The target was a YCII-related domain-containing protein from Chloroflexota.

Target sequence: MSYEGKVQLTGLIVVTPDQVAEGDRLFAGHAEWMSKTHHRSGPKALLAYTVAKQPEIVDGEPTGNTVFTLTEIYETAAGPEDHLKQAGESWDDWISGKFQNWMASGVNSITAISSPIVRSLW

Starting binder: SYEFMRRELERFMRIFEASPKIRERFYDEVERFFERNGDGPDSDFTASDLSFFIQELIRLVREERRR

Predicted complex (target, then binder):
């Protein structure tokens, strides 16, 4: 399936070793919450969802930190907008601030919440 | 809406126990955003606008916590 013209949410979050278990817990809950709440058809549809993690490597060397990468693909920009609205309504770790505090206590983070997809092979 | 964004961002300030300095700086940034964009109380803004302010707040809190 080609995603050209769809919209991508990307989060990249670097955390210390003592934060990894909480990251695993947060993203397990995030995936479960999204599977139960997000649209699967229409302009807000979630088309793809992945979470990956790997060691942080700088100049060929592990730093000891871990990089979590979140990727979500939506039918249109209405998807990420609905995603944020729903998080404030029903995602407990977002409402309580546990996810935001986890990010703020980490090493670094970048989020590109609504990126038009300019190339897709399939 | 403006009111939804203001409410969410103020909630994050409480969650982070943000200092008065962070609160003042962040409030100034939000006001400048709406002045630059000519927004009224009911002006539309994108998920990217909200994400920008959330990421900026997280960055400021991270910076303060490193001290």

Every structure and binding effect described here came from prediction, and none was measured.

## Round 1: Arg11→Phe

We begin on the binder's first helix, where Arg11 rested against target Ile95 and hydrogen-bonded to its backbone. Following Arg11→Phe, the target was predicted to be bound worse than by the parent sequence, meaning the best design so far. The variant could not be placed with confidence. Phenylalanine's ring cannot donate that hydrogen bond, which may explain the loss.

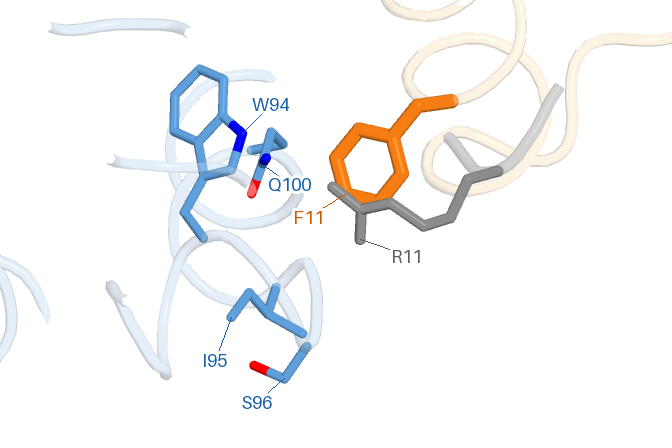
Arg11→Phe near target Trp94, Ile95 and Gln100, with the old side chain gray, the new one orange and target residues blue. The close-ups each come from a single predicted structure, whose polar contacts are dashed; the description keeps to bonds found in a majority of the models.

## Round 2: Glu8→Pro

One turn away, binder Glu8 only grazed target Gly88 and Trp94. The Glu8→Pro variant was predicted to bind less strongly than the parent sequence. No reliable arrangement of the complex emerged. Proline lacks the backbone hydrogen a helix needs, so it probably distorted the first helix.

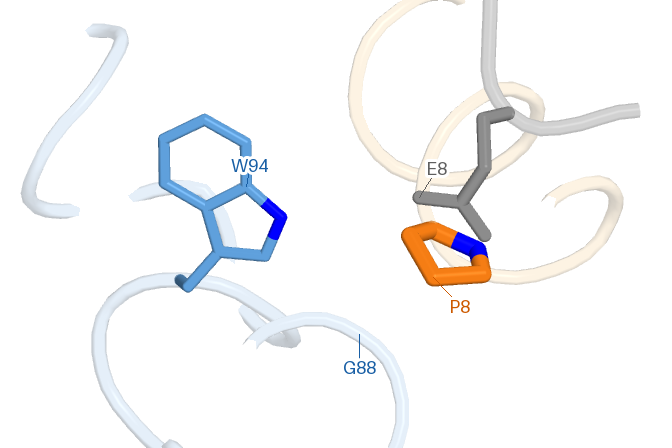
Glu8→Pro, with the variant laid onto the earlier design's pose, near target Gly88 and Trp94.

## Round 3: Ser48→Ala + Arg65→Tyr

On the binder's third helix, Ser48 brushed target Ile113 and Ser114, while Arg65 hydrogen-bonded to target Asn101 and Ser105. With both edits, the complex was expected to form less readily. Its geometry was uncertain. Losing arginine's hydrogen bonds is a plausible cause, but we cannot separate the two edits.

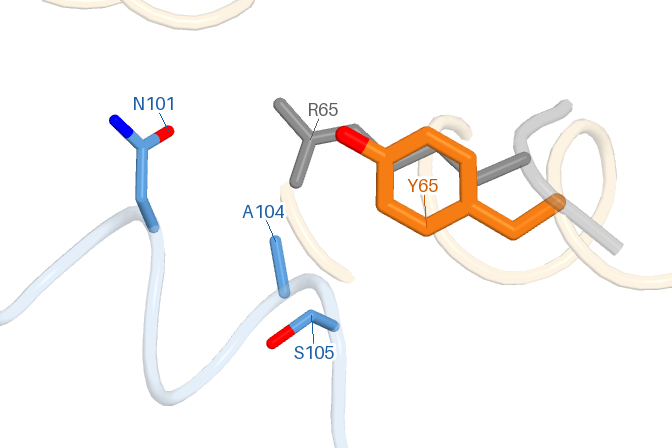
Arg65→Tyr beside target Asn101, Ala104 and Ser105.

## Round 4: Arg62→Leu

Binder Arg62 hydrogen-bonded to target Ser109 and the backbones of Met103 and Gly106, and lay against target Ala104, Val107 and Asn108. The predicted outcome for Arg62→Leu, compared with the parent sequence, was a loss. The variant found no convincing placement, presumably because a short, nonpolar side chain cannot sustain that network.

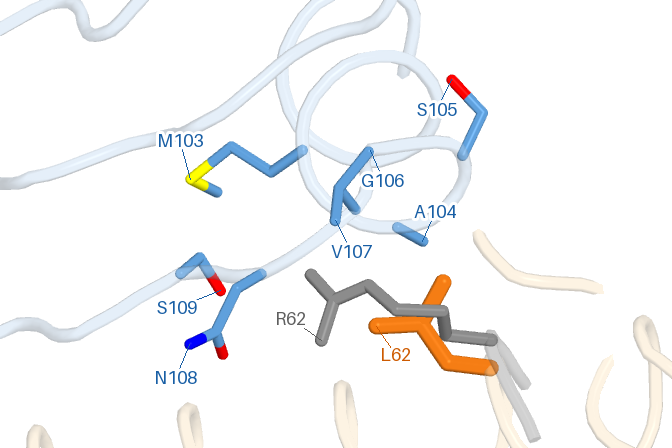
Arg62→Leu beside the target stretch from Met103 to Ser109.

## Round 5: Leu50→Val

Leu50, on the binder's third helix, touched target Leu84. Following Leu50→Val, the target was predicted to be bound about as well as before. Valine still reached Leu84, suggesting that a smaller hydrophobic residue sufficed. The starting binder remained the parent sequence.

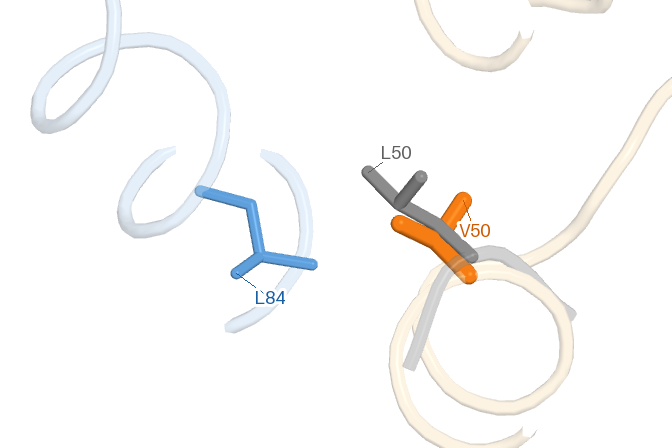
Leu50→Val next to target Leu84.

## Round 6: Gln55→Asn

Midway along that helix, Gln55 leaned on Thr111 in a target strand. The Gln55→Asn variant was predicted to bind more strongly, and it became the parent sequence.

Asn55 touched target Ile110 and Thr111 and hydrogen-bonded to the Thr111 backbone. Being one carbon shorter probably put the amide at a better distance from the strand. Other contacts shifted too: binder Arg11, for example, moved its backbone hydrogen bond from target Ile95 to Gly88.

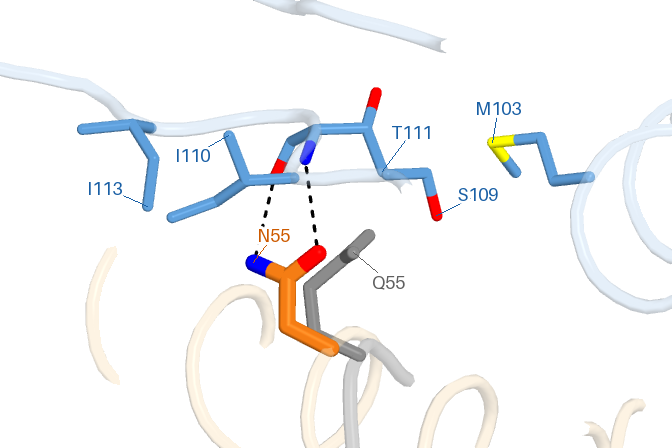
Gln55→Asn near target Ser109, Ile110, Thr111 and Ile113.

## Round 7: Val30→Ile

Val30 sat on the binder's second helix, with no lasting target contact. With Val30→Ile, the complex was expected to form about as readily. Isoleucine made no steady contact either, which likely explains the indifference, and the edit was not kept.

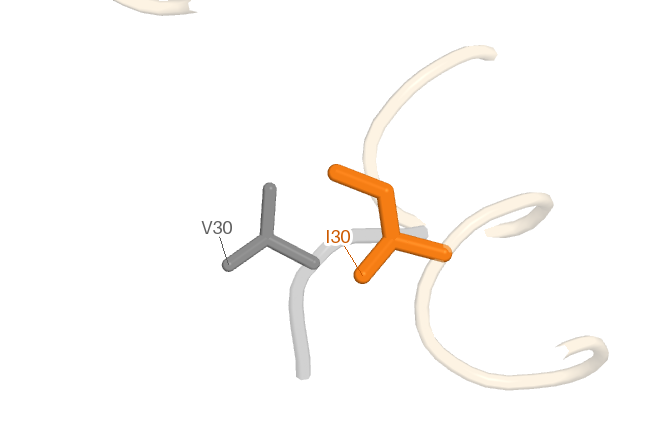
Val30→Ile, with no target residue close enough to be drawn.

## Round 8: Ser48→Asn

By now, binder Ser48 hydrogen-bonded to the backbone of target Ser114. The computed binding outcome for Ser48→Asn, against the parent sequence, was a gain, and the edit was carried forward.

Asn48 kept the backbone bond, added one to the Ser114 side chain and nestled against that residue. An amide offers separate donor and acceptor groups, which may have let it engage the serine more fully.

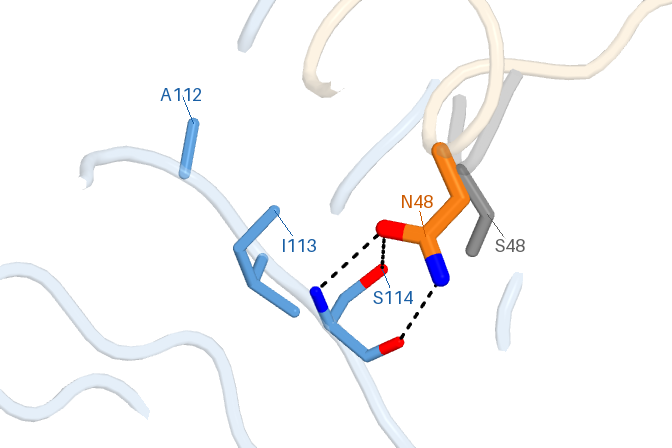
Ser48→Asn beside target Ala112, Ile113 and Ser114.

## Round 9: Arg66→Lys

Near the binder's C-terminus, Arg66 hydrogen-bonded to the backbones of target Gly106 and Val107. Following Arg66→Lys, the target was predicted to be bound worse than by the parent sequence. Lysine held no steady contact, and binder Asn48 and Ser51 also lost hydrogen bonds. Positive charge alone apparently could not replace arginine's reach and broad, hydrogen-donating tip.

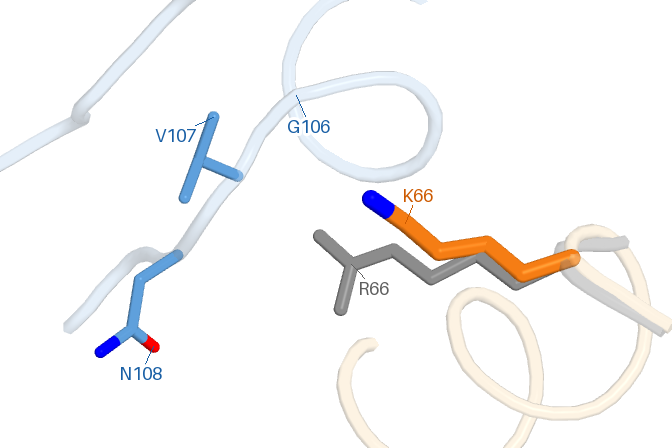
Arg66→Lys near target Gly106, Val107 and Asn108.

## Round 10: Phe52→Tyr

Phe52, on the binder's third helix, lay against target Ile113. The Phe52→Tyr variant was predicted to bind about as strongly as the parent sequence and was not kept. Tyrosine let go of Ile113, while binder Arg11 regained its bond to target Gly88. Perhaps the ring's contact mattered little, or the changes offset each other.

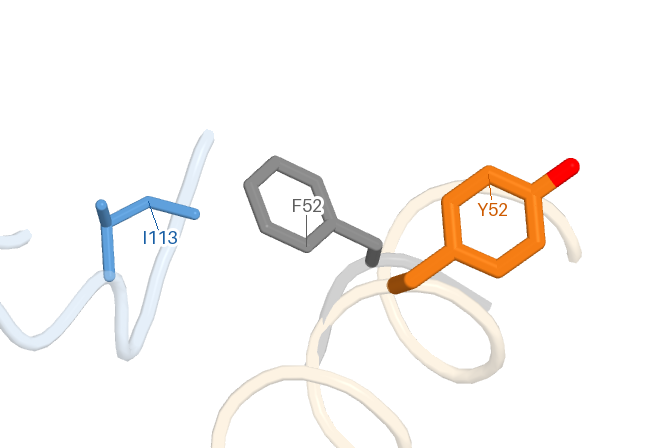
Phe52→Tyr next to target Ile113.

## Round 11: Phe16→Tyr

Back on the first helix, binder Phe16 covered target Gln100, Asn101 and Ala104. With Phe16→Tyr, the complex was expected to form less readily. Yet tyrosine kept those neighbors and added a hydrogen bond to the Gln100 backbone. The contacts do not explain this loss, so notice that an extra hydrogen bond guaranteed nothing.

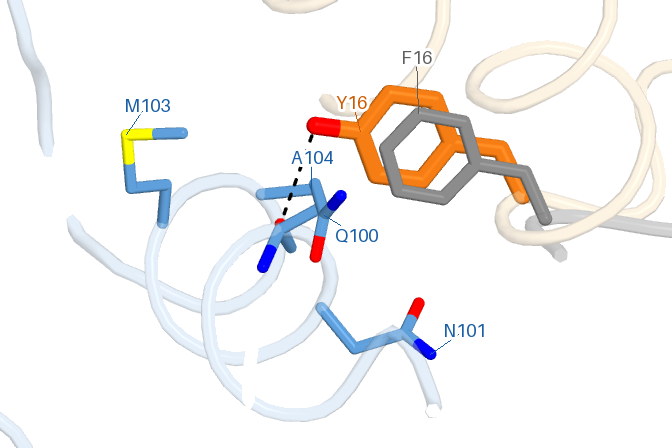
Phe16→Tyr against target Gln100, Asn101, Met103 and Ala104.

## Round 12: Ser51→Met

On the third helix, binder Ser51 touched target Ala112 and hydrogen-bonded to its backbone. The predicted outcome for Ser51→Met was a wash, leaving the parent sequence in place. Methionine instead lay across target Thr111 and Ile113, and binder Asn48 lost its bond to the target's Ser114 side chain. New packing may have roughly repaid the lost polar contacts.

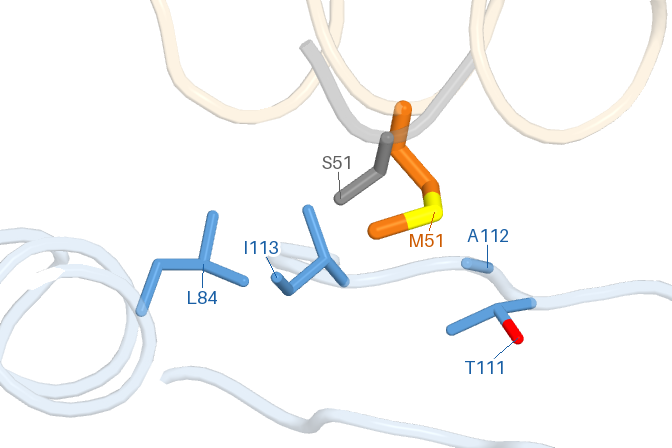
Ser51→Met among target Leu84, Thr111, Ala112 and Ile113.

## Round 13: Arg62→Glu

We return to binder Arg62, still hydrogen-bonded to target Met103, Gly106 and Ser109. Following Arg62→Glu, the target was predicted to be bound far worse than by the parent sequence. There was no trustworthy structure to inspect. Glutamate's negative charge would likely face backbone carbonyl oxygens, with no hydrogen to offer them.

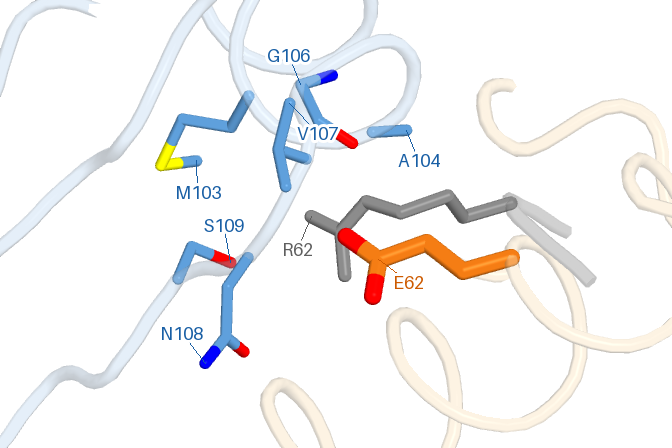
Arg62→Glu near target Met103, Gly106 and Ser109.

## Round 14: Arg62→His

Histidine then replaced the same arginine, where the target's helix turned into a strand. The Arg62→His variant was predicted to bind far less strongly than the parent sequence. Its position on the target was again unresolved. Histidine can donate a hydrogen bond, but it is short and mostly neutral, and probably could not span arginine's partners.

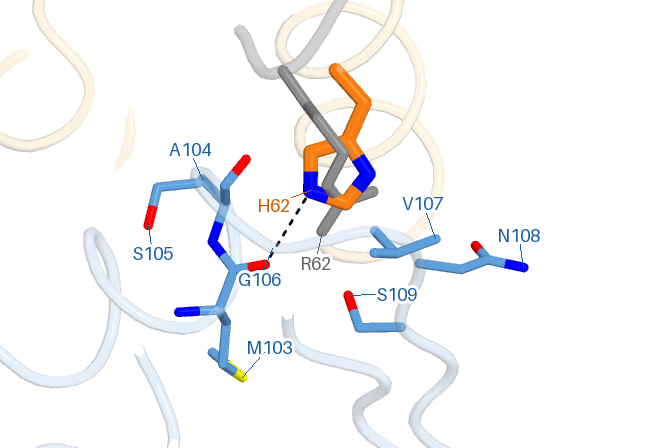
Arg62→His alongside target Met103 through Ser109.

## Round 15: Phe4→Tyr + Asn55→Asp

Phe4, early in the binder's first helix, touched target Lys85, while binder Asn55 met target Ile110 and bonded to the Thr111 backbone. With both edits, the complex was expected to form less readily.

Tyr4 had no stable contact. Asp55 kept asparagine's contacts and added a bond to the Thr111 side chain. The cost might have come from the lost Lys85 contact or from partly burying a charge, but neither edit was tested alone.

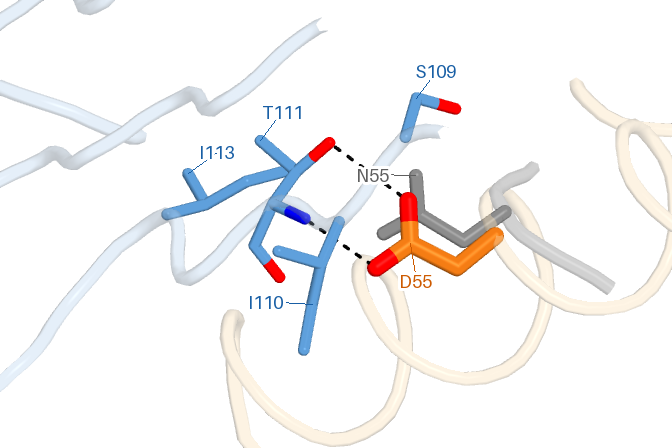
Asn55→Asp beside target Ser109, Ile110, Thr111 and Ile113.

## Round 16: Phe4→Trp + Phe12→Asn

Both edits fell on the binder's first helix, where Phe4 touched target Lys85 and Phe12 sat against target Trp94 and Gln100. The predicted binding outcome for the pair was a large gain, and this variant became the parent sequence.

Trp4 spanned target Leu84 and Lys85, and Asn12 hydrogen-bonded to target Gln100. Nearby, binder Met5 reached target Glu81, and binder Glu8 and Arg11 bonded to the side chain and backbone of target Trp94, respectively. Binder Arg62 did lose its bond to target Gly106. A larger ring at one position and a smaller, polar residue at the other may have seated the helix better, though neither edit can be credited alone.

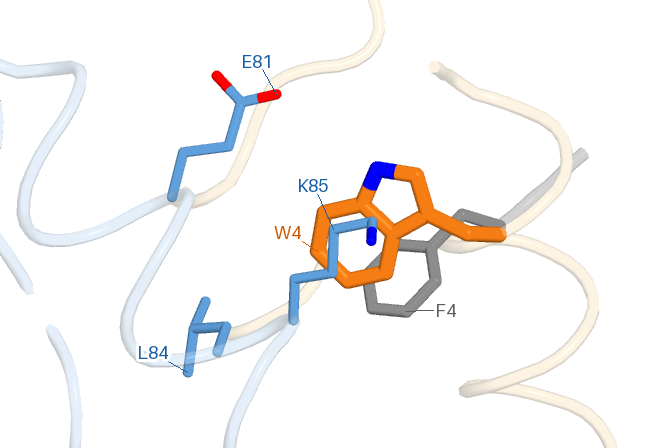
Phe4→Trp near target Glu81, Leu84 and Lys85.

## Round 17: Glu8→Phe + Phe16→Leu

Binder Glu8 now hydrogen-bonded to target Trp94, and binder Phe16 still covered target Gln100, Asn101 and Ala104. Following both edits, the target was predicted to be bound far worse than by the parent sequence.

Phe8 touched target Leu84 and Trp94 without the hydrogen bond, and Leu16 fell short of target Ala104. The newly gained contacts of binder Met5 and Arg11 also vanished. Either edit, or both, may have unseated the helix.

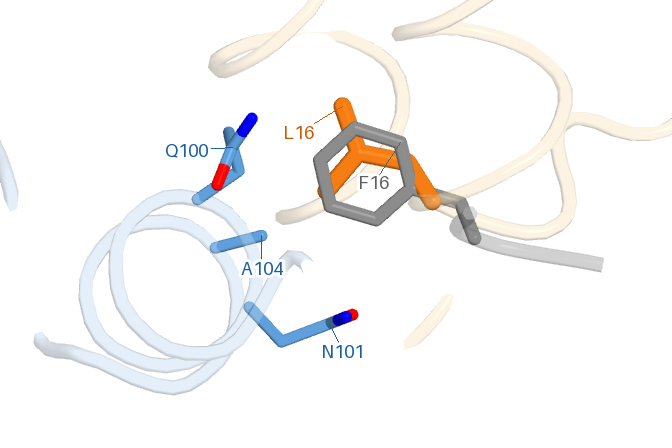
Phe16→Leu beside target Gln100, Asn101 and Ala104.

## Round 18: Ile58→Leu

Ile58, on the binder's third helix, pressed against target Met103 and Ala104. The Ile58→Leu variant was predicted to bind far less strongly than the parent sequence.

Leucine kept both neighbors, but binder Arg11 lost its hold on target Trp94 and Ile95, bonding to Gly88 instead. Different branching may have shifted the binder, although the local contacts do not explain so large a loss.

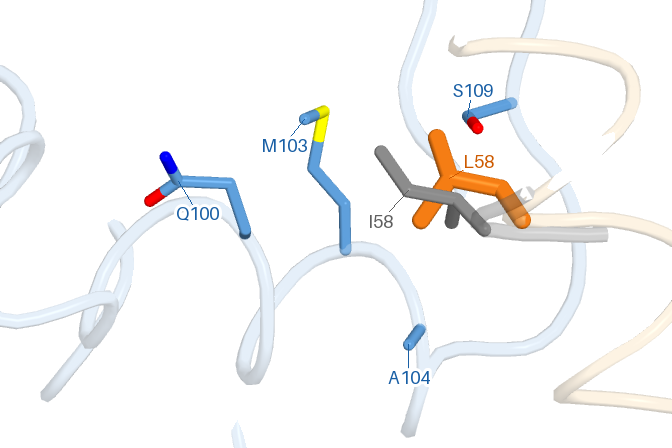
Ile58→Leu among target Gln100, Met103, Ala104 and Ser109.

## What this target wants

The best design came from round 16 and carried Phe4→Trp + Phe12→Asn + Ser48→Asn + Gln55→Asn. It was predicted to bind far better than the starting binder, with a confidently modelled interface.

Final binder: SYEWMRRELERNMRIFEASPKIRERFYDEVERFFERNGDGPDSDFTANDLSFFINELIRLVREERRR

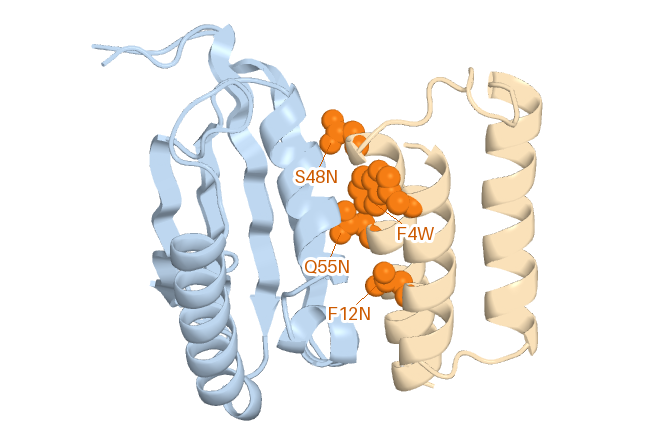
The whole final complex, with the target pale blue, the binder pale orange and side chains that differ from the start as orange spheres.

So what should you take away? The binder's first and third helices carried the interface. On the first, the predictions favored Trp4 and Asn12 together, a broad ring over target Leu84 and Lys85 and a small amide at target Gln100. They also favored keeping binder Glu8 and Arg11 as hydrogen-bonding partners around target Trp94 and Ile95, and Phe16 as a plain aromatic ring reaching target Ala104.

On the third helix, they favored short amides at positions 48 and 55, bonding to target Ser114 and Thr111, and isoleucine at 58 against target Met103 and Ala104. Arginine was preferred at binder positions 62 and 66, where it could reach the target's backbone. Binder positions 30, 50, 51 and 52 tolerated the substitutions tried.

The predictions argued against proline in the first helix, against any tested replacement of Arg62, and against assuming that similar side chains are interchangeable: Arg66→Lys, Phe16→Tyr and especially Ile58→Leu all weakened predicted binding.